The surface the binder covers is a mixed patch of strands and loops, with greasy side chains in the middle and charged ones of both signs around them. It belongs to the target, the N-terminal domain of an ATP synthase F1 delta/epsilon subunit from an unclassified Candidatus Omnitrophota bacterium. The binder is an antibody Fv, one heavy and one light variable domain. Everything here, structures and binding outcomes alike, is computed; nothing has been measured. Residues are numbered sequentially along each chain.

Target sequence: MFKVTLLTPKEQLYIGLALKVILPTQEGEITILDFHQPILSRLAQGVISVDDRWLFKIKDGIAQMSGLELLGMVET

Starting design: VH: DVQLKQSGPGLVQPSQSLSITCTVSGFSLTSHSVHWVRQSPGKGLEWLGVIWLDGEADYNAAFISRLTISKDNSKSQVFFKMNSLQANDTGIYYCGRARSLARIDYWGQGTSVTVSS VL: DIQMTQTTSSLSASLGDRVTISCRASQDIDDFLNWYQQKPDGTVKLLIYYASNLQSGVPSRFSGSGSGTDYSLTISNLEQEDIATYFCQQSLKLPATFGGGTKLEIK

Backbone model:
Amino acid sequence: MFKVTLLTPKEQLYIGLALKVILPTQEGEITILDFHQPILSRLAQGVISVDDRWLFKIKDGIAQMSGLELLGMVET
Amino acid sequence: DVQLKQSGPGLVQPSQSLSITCTVSGFSLTSHSVHWVRQSPGKGLEWLGVIWLDGEADYNAAFISRLTISKDNSKSQVFFKMNSLQANDTGIYYCGRARSLARIDYWGQGTSVTVSS
Amino acid sequence: DIQMTQTTSSLSASLGDRVTISCRASQDIDDFLNWYQQKPDGTVKLLIYYASNLQSGVPSRFSGSGSGTDYSLTISNLEQEDIATYFCQQSLKLPATFGGGTKLEIK
């Protein structure tokens, strides 16, 4: 499990633990699991998925994974 | 090689229970959710429930009183049990791997279930 | 619950034809719409997800379109293997719900 924080300028979309996050990028969807190597990614328009269960439609954003923490700053 | 193999067909008498085991390969039950869908002549395709990555389940409200979905991650098995079957529960029952809520990208072969008197 | 309607229950076409199957949702589903193919032997596979994305391994003659409440699946250059029943399904909210299906037959 890793910590996931998804923010917009106005609100917190998700804060909690997850087993899997799927992120939309210009090159396609990427899957984030435990101990994913460090990544800084520009997000494309699409859908962020947390544990296949919670979905967040976004227009744009940036995601950073480091260690056991994923931080997403997005615009909806 | 993603596969979902379901236990064999069932003839079930009214008011008895249905049990189906979905054995998966090519993916981990901790990386994908598994959904259950049935197909019946009266209602077509109906979503029945899901087991999530963490082992929590959600159910269709029409079935929640008599349906239990569970899994064993180490055996790669998902268990479906439905009680108190009646004739209108006759149909084909599918398990399926999903992502993004209920996008079911791989389906089991189906289990034909007949409820007879 | 969100109701999904496929008004055409069966459709006949010739090999090489272009066919379009329609699907309507009872409310805006924001492109959370999937298309499935069920072969006569009961096998089911995903064709299209998120209204217009082609699933990996699906022939490019399949395409999806639409938005809001109205969606379509198009099969160009119809082939014998396309004999099947086609279902739309919303995946915006649980319970996920399916259209009644459109059975495609070759003349």

In the starting model, the heavy chain sits over target residues Leu19, Lys20 and Asp51 to Arg53, using Trp52, Leu53, Glu56 and Asp58. Its third loop brings Arg99 to Glu29 and Leu101 to Arg53 and Leu55. The light chain places Asp30 at Lys57, and Phe32 and Tyr50 against Val47. Each design below is compared with the running best at that point.

Suppose heavy p.Ser31Asp/p.Ala98Thr were present. Would this binder become a poorer binder of the target? Ser31, in the first heavy loop, makes a backbone hydrogen bond to target Lys20. Ala98, at the base of the third, only grazes Asp52.

Result: Yes, a poorer one is predicted, and the running best stays. Both positions keep their old contacts, and light Asp31 even gains a salt bridge with Lys57. The contacts don't explain the drop.

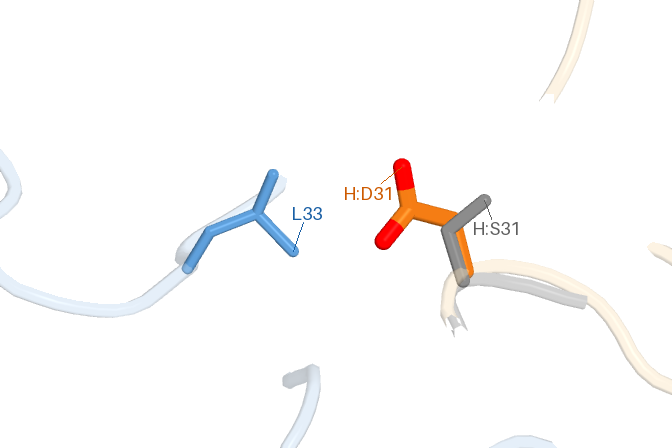
Heavy p.Ser31Asp near target Leu33, with the old side chain in gray, the new one in orange and the target in blue. In every panel, a dashed line is a polar contact in that particular model; only those that persist from model to model count as bonds in the text.

Characterise the binding outcome of heavy p.Asp54Asn with light p.Asp30Gly. Heavy Asp54 lightly touches target Leu19, while light Asp30 packs against Lys57 and forms a salt bridge with it.

Result: Badly impaired binding is predicted, and the running best is unchanged. The model finds no reliable placement for this variant. Glycine cannot offer Lys57 a negative charge, which may contribute, but the two substitutions are not separated.

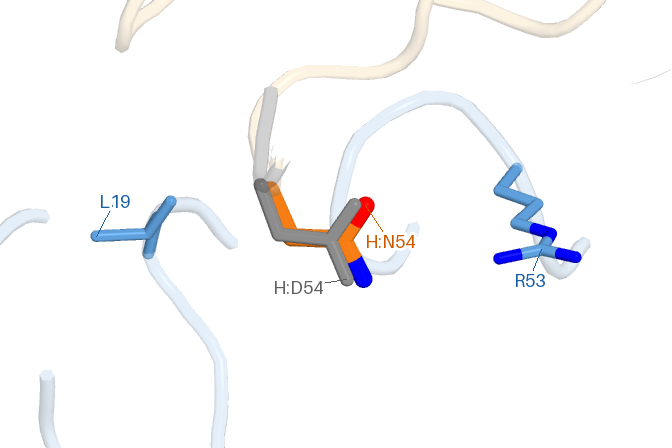
Heavy p.Asp54Asn near target Leu19 and Arg53, laid onto the earlier design's pose.

I would be grateful to learn whether the heavy p.Ser31Glu/p.Leu53Phe variant is expected to keep, gain or lose binding to the target. Ser31 has its backbone bond to Lys20. Leu53, in the second heavy loop, nestles against Leu19, Lys20, Asp51 and Asp52.

Result: It is likely to lose binding, by a wide margin, so it is not carried forward. With no dependable pose, there are no new contacts to read. Phenylalanine is bulkier than leucine and may not fit the same space, though glutamate could equally be at fault.

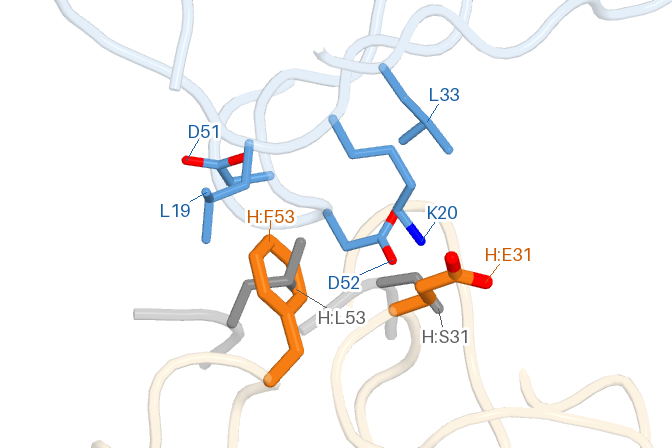
Heavy p.Leu53Phe and p.Ser31Glu beside target Leu19, Lys20, Leu33, Asp51 and Asp52.

Describe the change in predicted affinity resulting from heavy p.Thr30Val/p.Trp52Arg. Thr30 brushes Leu19, and Trp52 lies against target Asp52 and Arg53.

Result: Predicted affinity falls sharply, and the running best stands. Again the modelled complex is not trustworthy. Arginine would bring positive charge towards the target's own Arg53 and give up tryptophan's broad aromatic surface, a plausible but unproven reason.

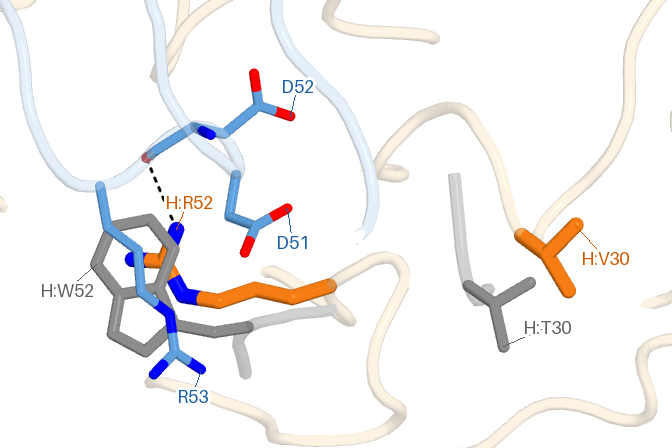
Heavy p.Trp52Arg and p.Thr30Val beside target Asp51, Asp52 and Arg53.

My supervisor asked me to check this, so I would be grateful for your help: is the heavy p.Ser31Asp/p.Ser100Lys version of the binder a better binder than the running best? Ser31 bonds to Lys20 through its backbone. Ser100, in the third heavy loop, makes only faint contact with Ser49, Asp52 and Leu55.

Result: Yes, it's predicted to be the better binder, and it becomes the running best. Asp31 keeps the backbone bond. Lys100 packs on Ile22 and Ser49, forms a salt bridge with Glu29 and makes a backbone hydrogen bond to Asp52. Opposite charges at Glu29 probably help, although the pair was tested together.

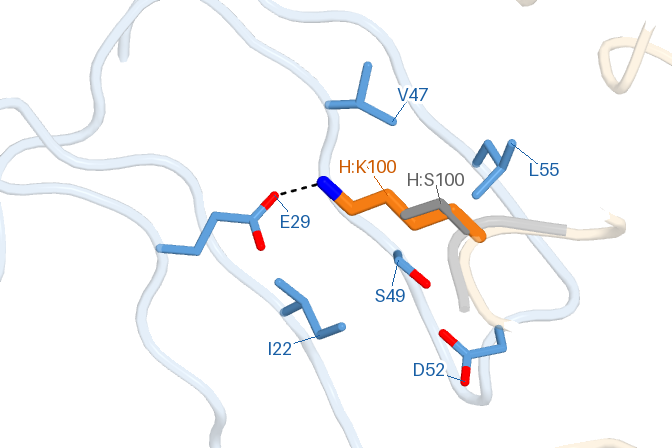
Heavy p.Ser100Lys among target Ile22, Glu29, Val47, Ser49, Asp52 and Leu55.

Is heavy p.Glu56Lys with light p.Phe32Leu an upgrade over the running best for binding? Heavy Glu56 forms a salt bridge with target Arg53, and light Phe32 packs on Val47 and Leu55.

Result: No, the prediction is a downgrade, and neither substitution is kept. Lys56 and Leu32 both retain only marginal contact with the same residues. Lysine facing arginine swaps attraction for repulsion, and leucine lacks the aromatic ring; either or both may matter.

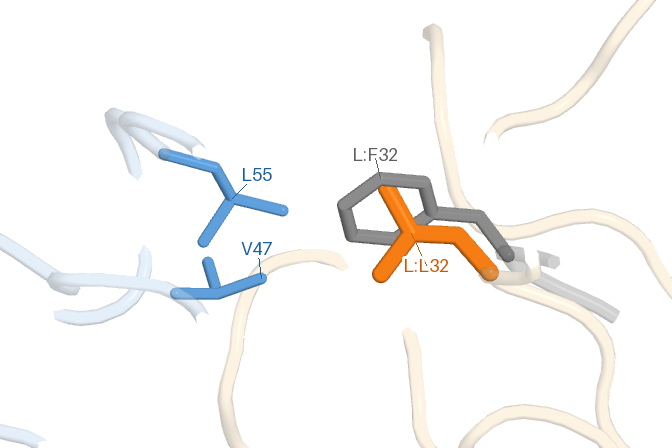
Light p.Phe32Leu beside target Val47 and Leu55.

Suppose heavy p.Asp31Tyr/p.Leu53Glu were present. Would this binder become a poorer binder of the target? Asp31 now holds the backbone bond to Lys20, and Leu53 packs on Leu19, Lys20 and Asp51.

Result: Yes, a poorer one by prediction, so the running best remains. Tyr31 keeps the bond and adds packing on Leu33. Glu53 gains a salt bridge with Lys20 but sits near Asp52, and that like charge may offset the gain.

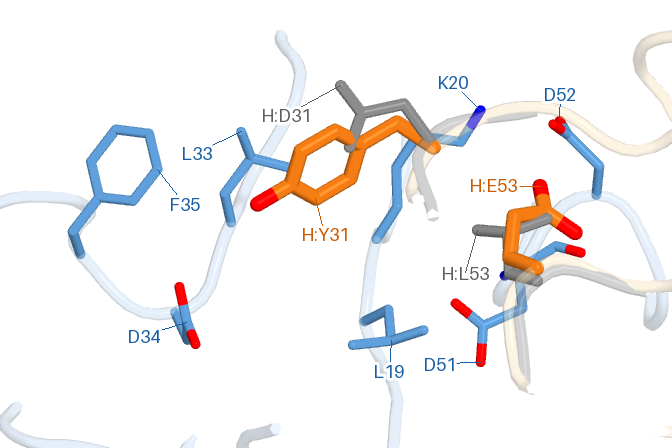
Heavy p.Leu53Glu and p.Asp31Tyr around target Leu19, Lys20, Leu33, Asp34, Phe35, Asp51 and Asp52.

Characterise the binding outcome of heavy p.Lys100Tyr. Lys100 packs on Ile22 and Ser49, with a salt bridge to Glu29 and a backbone bond to Asp52.

Result: Improved binding is predicted, and this single substitution is carried forward. Tyr100 spreads over Ile22, Glu29, Val47, Ser49 and Leu55, hydrogen-bonds to Glu29 and keeps the backbone bond. An aromatic side chain with a polar group likely suits a greasy patch beside an acid.

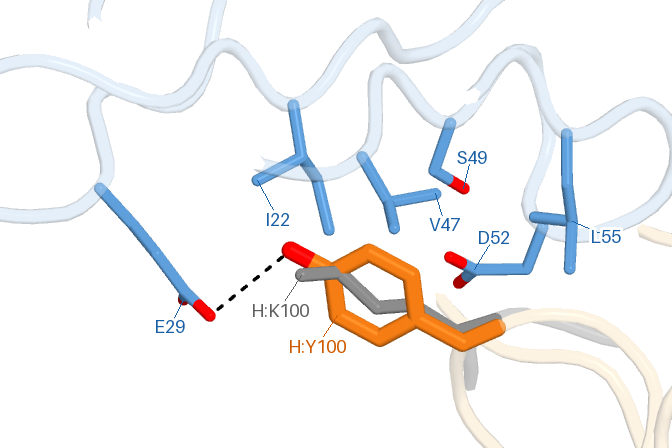
Heavy p.Lys100Tyr among target Ile22, Glu29, Val47, Ser49, Asp52 and Leu55.

I would be grateful to learn whether the heavy p.Tyr100Asp/p.Leu101Ser variant is expected to keep, gain or lose binding to the target. Tyr100 has the broad contacts just described. Leu101 packs on Arg53 and Leu55 and pairs backbone to backbone with Asp52.

Result: It is likely to lose binding heavily, and the running best stays. Asp100 touches only Leu55 and lies near Glu29, while Ser101 keeps just its backbone bond. Acid near acid and lost greasy surface both fit the result.

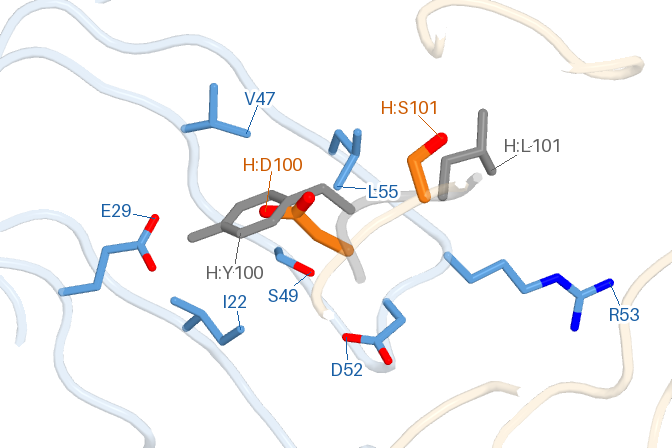
Heavy p.Tyr100Asp and p.Leu101Ser around target Ile22, Glu29, Val47, Ser49, Asp52, Arg53 and Leu55.

Describe the change in predicted affinity resulting from heavy p.Arg99Phe with light p.Tyr50Val. Heavy Arg99 forms a salt bridge with Glu29, and light Tyr50 hydrogen-bonds to Lys57.

Result: Predicted affinity falls, and neither change is kept. Phe99 packs on Ile22, but Val50 has no lasting contact. Losing two polar partnerships is a reasonable suspect.

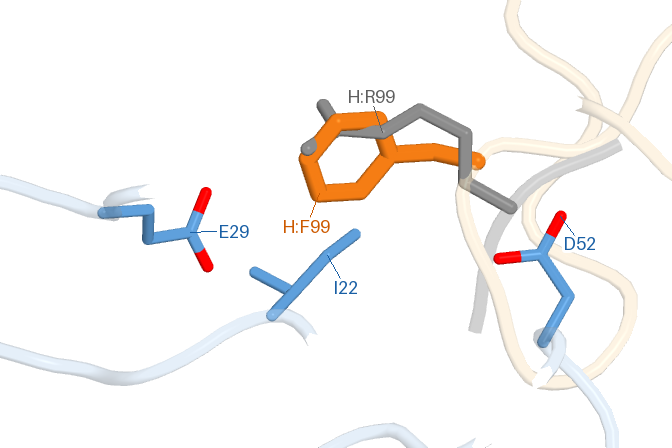
Heavy p.Arg99Phe near target Ile22, Glu29 and Asp52.

My supervisor asked me to check this too: is the version with heavy p.Arg99Glu and light p.Tyr50Trp a better binder than the running best? The same two residues are replaced, so the Glu29 salt bridge and the Lys57 hydrogen bond are again at stake.

Result: Yes, it's the better binder by prediction, and it becomes the running best. Glu99 pairs with Lys20 and packs on Asp52, despite the like charge there. Trp50 packs on Gly46 and Val47. Its large aromatic surface may help, but the credit cannot be divided.

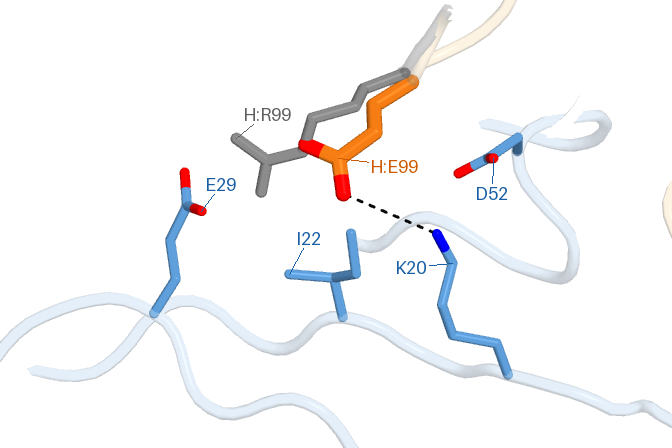
Heavy p.Arg99Glu near target Lys20, Ile22, Glu29 and Asp52.

Is heavy p.Leu53Tyr/p.Leu101Lys an upgrade over the running best for binding? Leu53 packs on Leu19, Lys20, Asp51 and Asp52; Leu101 covers Arg53 and Leu55 and holds its backbone pairing with Asp52.

Result: No, it's predicted to be a severe downgrade, and the running best stands. No credible pose emerges. Lysine would put positive charge near Arg53 in place of a greasy side chain, which may be part of the problem.

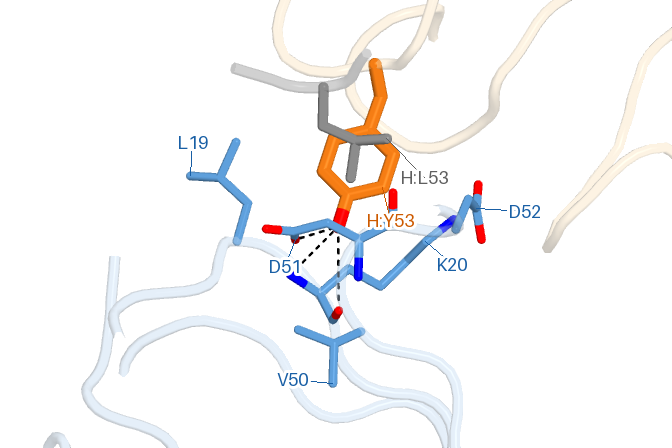
Heavy p.Leu53Tyr near target Leu19, Lys20, Val50, Asp51 and Asp52.

Suppose heavy p.Tyr100Ser were present. Would this binder become a poorer binder of the target? Tyr100 packs across Ile22, Glu29, Val47, Ser49 and Leu55 and hydrogen-bonds to Glu29.

Result: Yes, a poorer one is expected, and tyrosine stays. Ser100 offers only a backbone bond to Asp52, and Glu99 now lies close to Glu29. Serine is probably too small to replace the lost packing.

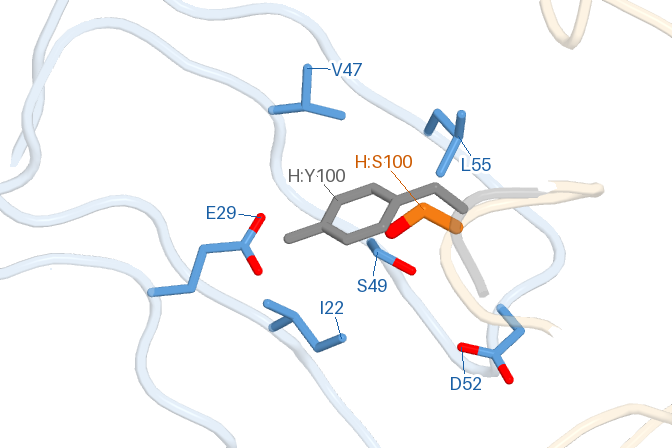
Heavy p.Tyr100Ser among target Ile22, Glu29, Val47, Ser49, Asp52 and Leu55.

Characterise the binding outcome of heavy p.Tyr100Ser/p.Ile104Phe. Tyr100 has the same contacts as before, while Ile104, further along the loop, has no stable contact with the target.

Result: Strongly impaired binding is predicted, and the running best is unchanged. Ser100 again has only its backbone bond, and Phe104 gains no target contact. A new salt bridge from heavy Arg103 to Glu29 evidently doesn't compensate for the missing tyrosine.

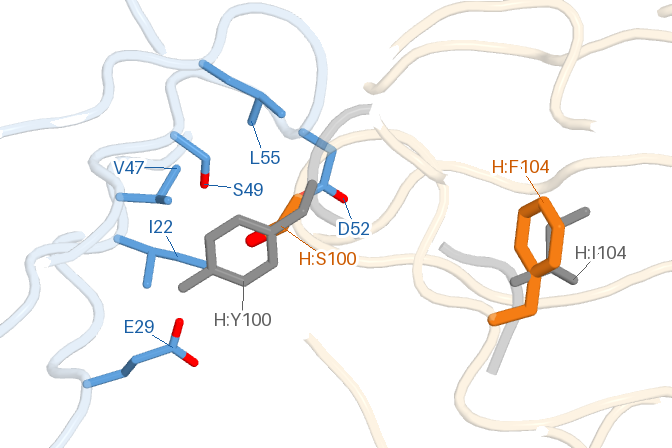
Heavy p.Tyr100Ser and p.Ile104Phe with target Ile22, Glu29, Val47, Ser49, Asp52 and Leu55.

I would be grateful to learn whether the variant with heavy p.Tyr100Ala and light p.Phe32Leu is expected to keep, gain or lose binding to the target. Tyr100 is as above; light Phe32 packs on Val47 and Leu55.

Result: It is likely to lose binding, and the running best is retained. Ala100 keeps a backbone bond to Asp52, Leu32 makes only light contact, and Glu99 trades its Lys20 salt bridge for a place near Glu29. Two aromatic rings are gone, which probably costs packing.

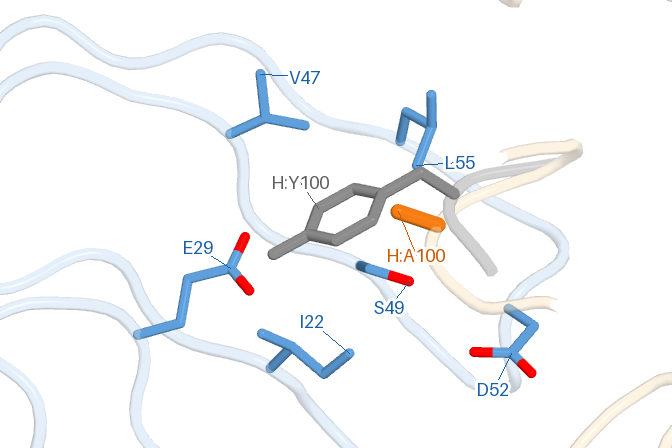
Heavy p.Tyr100Ala among target Ile22, Glu29, Val47, Ser49, Asp52 and Leu55.

The overall best is therefore the design with heavy Asp31, Glu99 and Tyr100 and light Trp50, predicted to bind far better than the start.

Final design: VH: DVQLKQSGPGLVQPSQSLSITCTVSGFSLTDHSVHWVRQSPGKGLEWLGVIWLDGEADYNAAFISRLTISKDNSKSQVFFKMNSLQANDTGIYYCGRAEYLARIDYWGQGTSVTVSS VL: DIQMTQTTSSLSASLGDRVTISCRASQDIDDFLNWYQQKPDGTVKLLIYWASNLQSGVPSRFSGSGSGTDYSLTISNLEQEDIATYFCQQSLKLPATFGGGTKLEIK

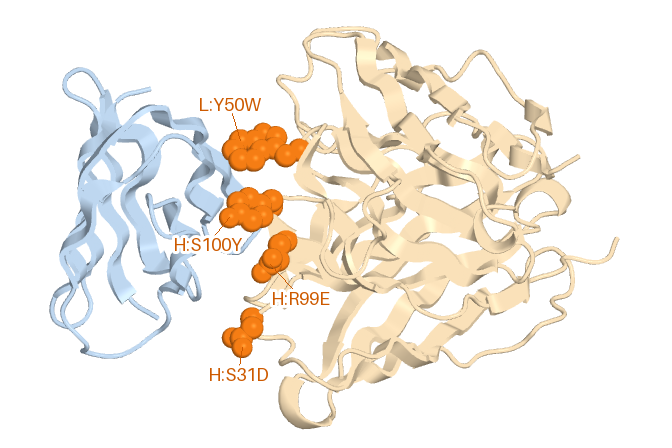
The whole final complex, with the target in pale blue, the binder in pale orange and the side chains that differ from the start as orange spheres.

What does this target want from a binder? The predictions favor a large aromatic residue with a polar group at heavy 100, over Ile22, Val47, Ser49 and Leu55 and within reach of Glu29. This is the best-supported lesson: tyrosine beats lysine and serine in single swaps, and the designs with aspartate or alanine there also fall. Beside it, glutamate at heavy 99 can pair with Lys20, and tryptophan at light 50 can cover Gly46 and Val47, though those two arrived together.

Elsewhere the advice is to conserve, with more doubt, because every test came in a pair. Leucine looks best kept at heavy 53 and 101, tryptophan at heavy 52 and phenylalanine at light 32. An acid at light 30 suits Lys57, and acids at heavy 56 and 58 suit Arg53, although 58 was never varied. Heavy 31 bonds through its backbone, and aspartate there appears in both a weaker and a stronger design, so its own effect is open.

What to avoid is small residues at heavy 100, positive charge facing Arg53, and acids crowding Glu29. Acids near Asp52 are a subtler case: glutamate at heavy 99 is tolerated there, perhaps because Lys20 offers it a partner.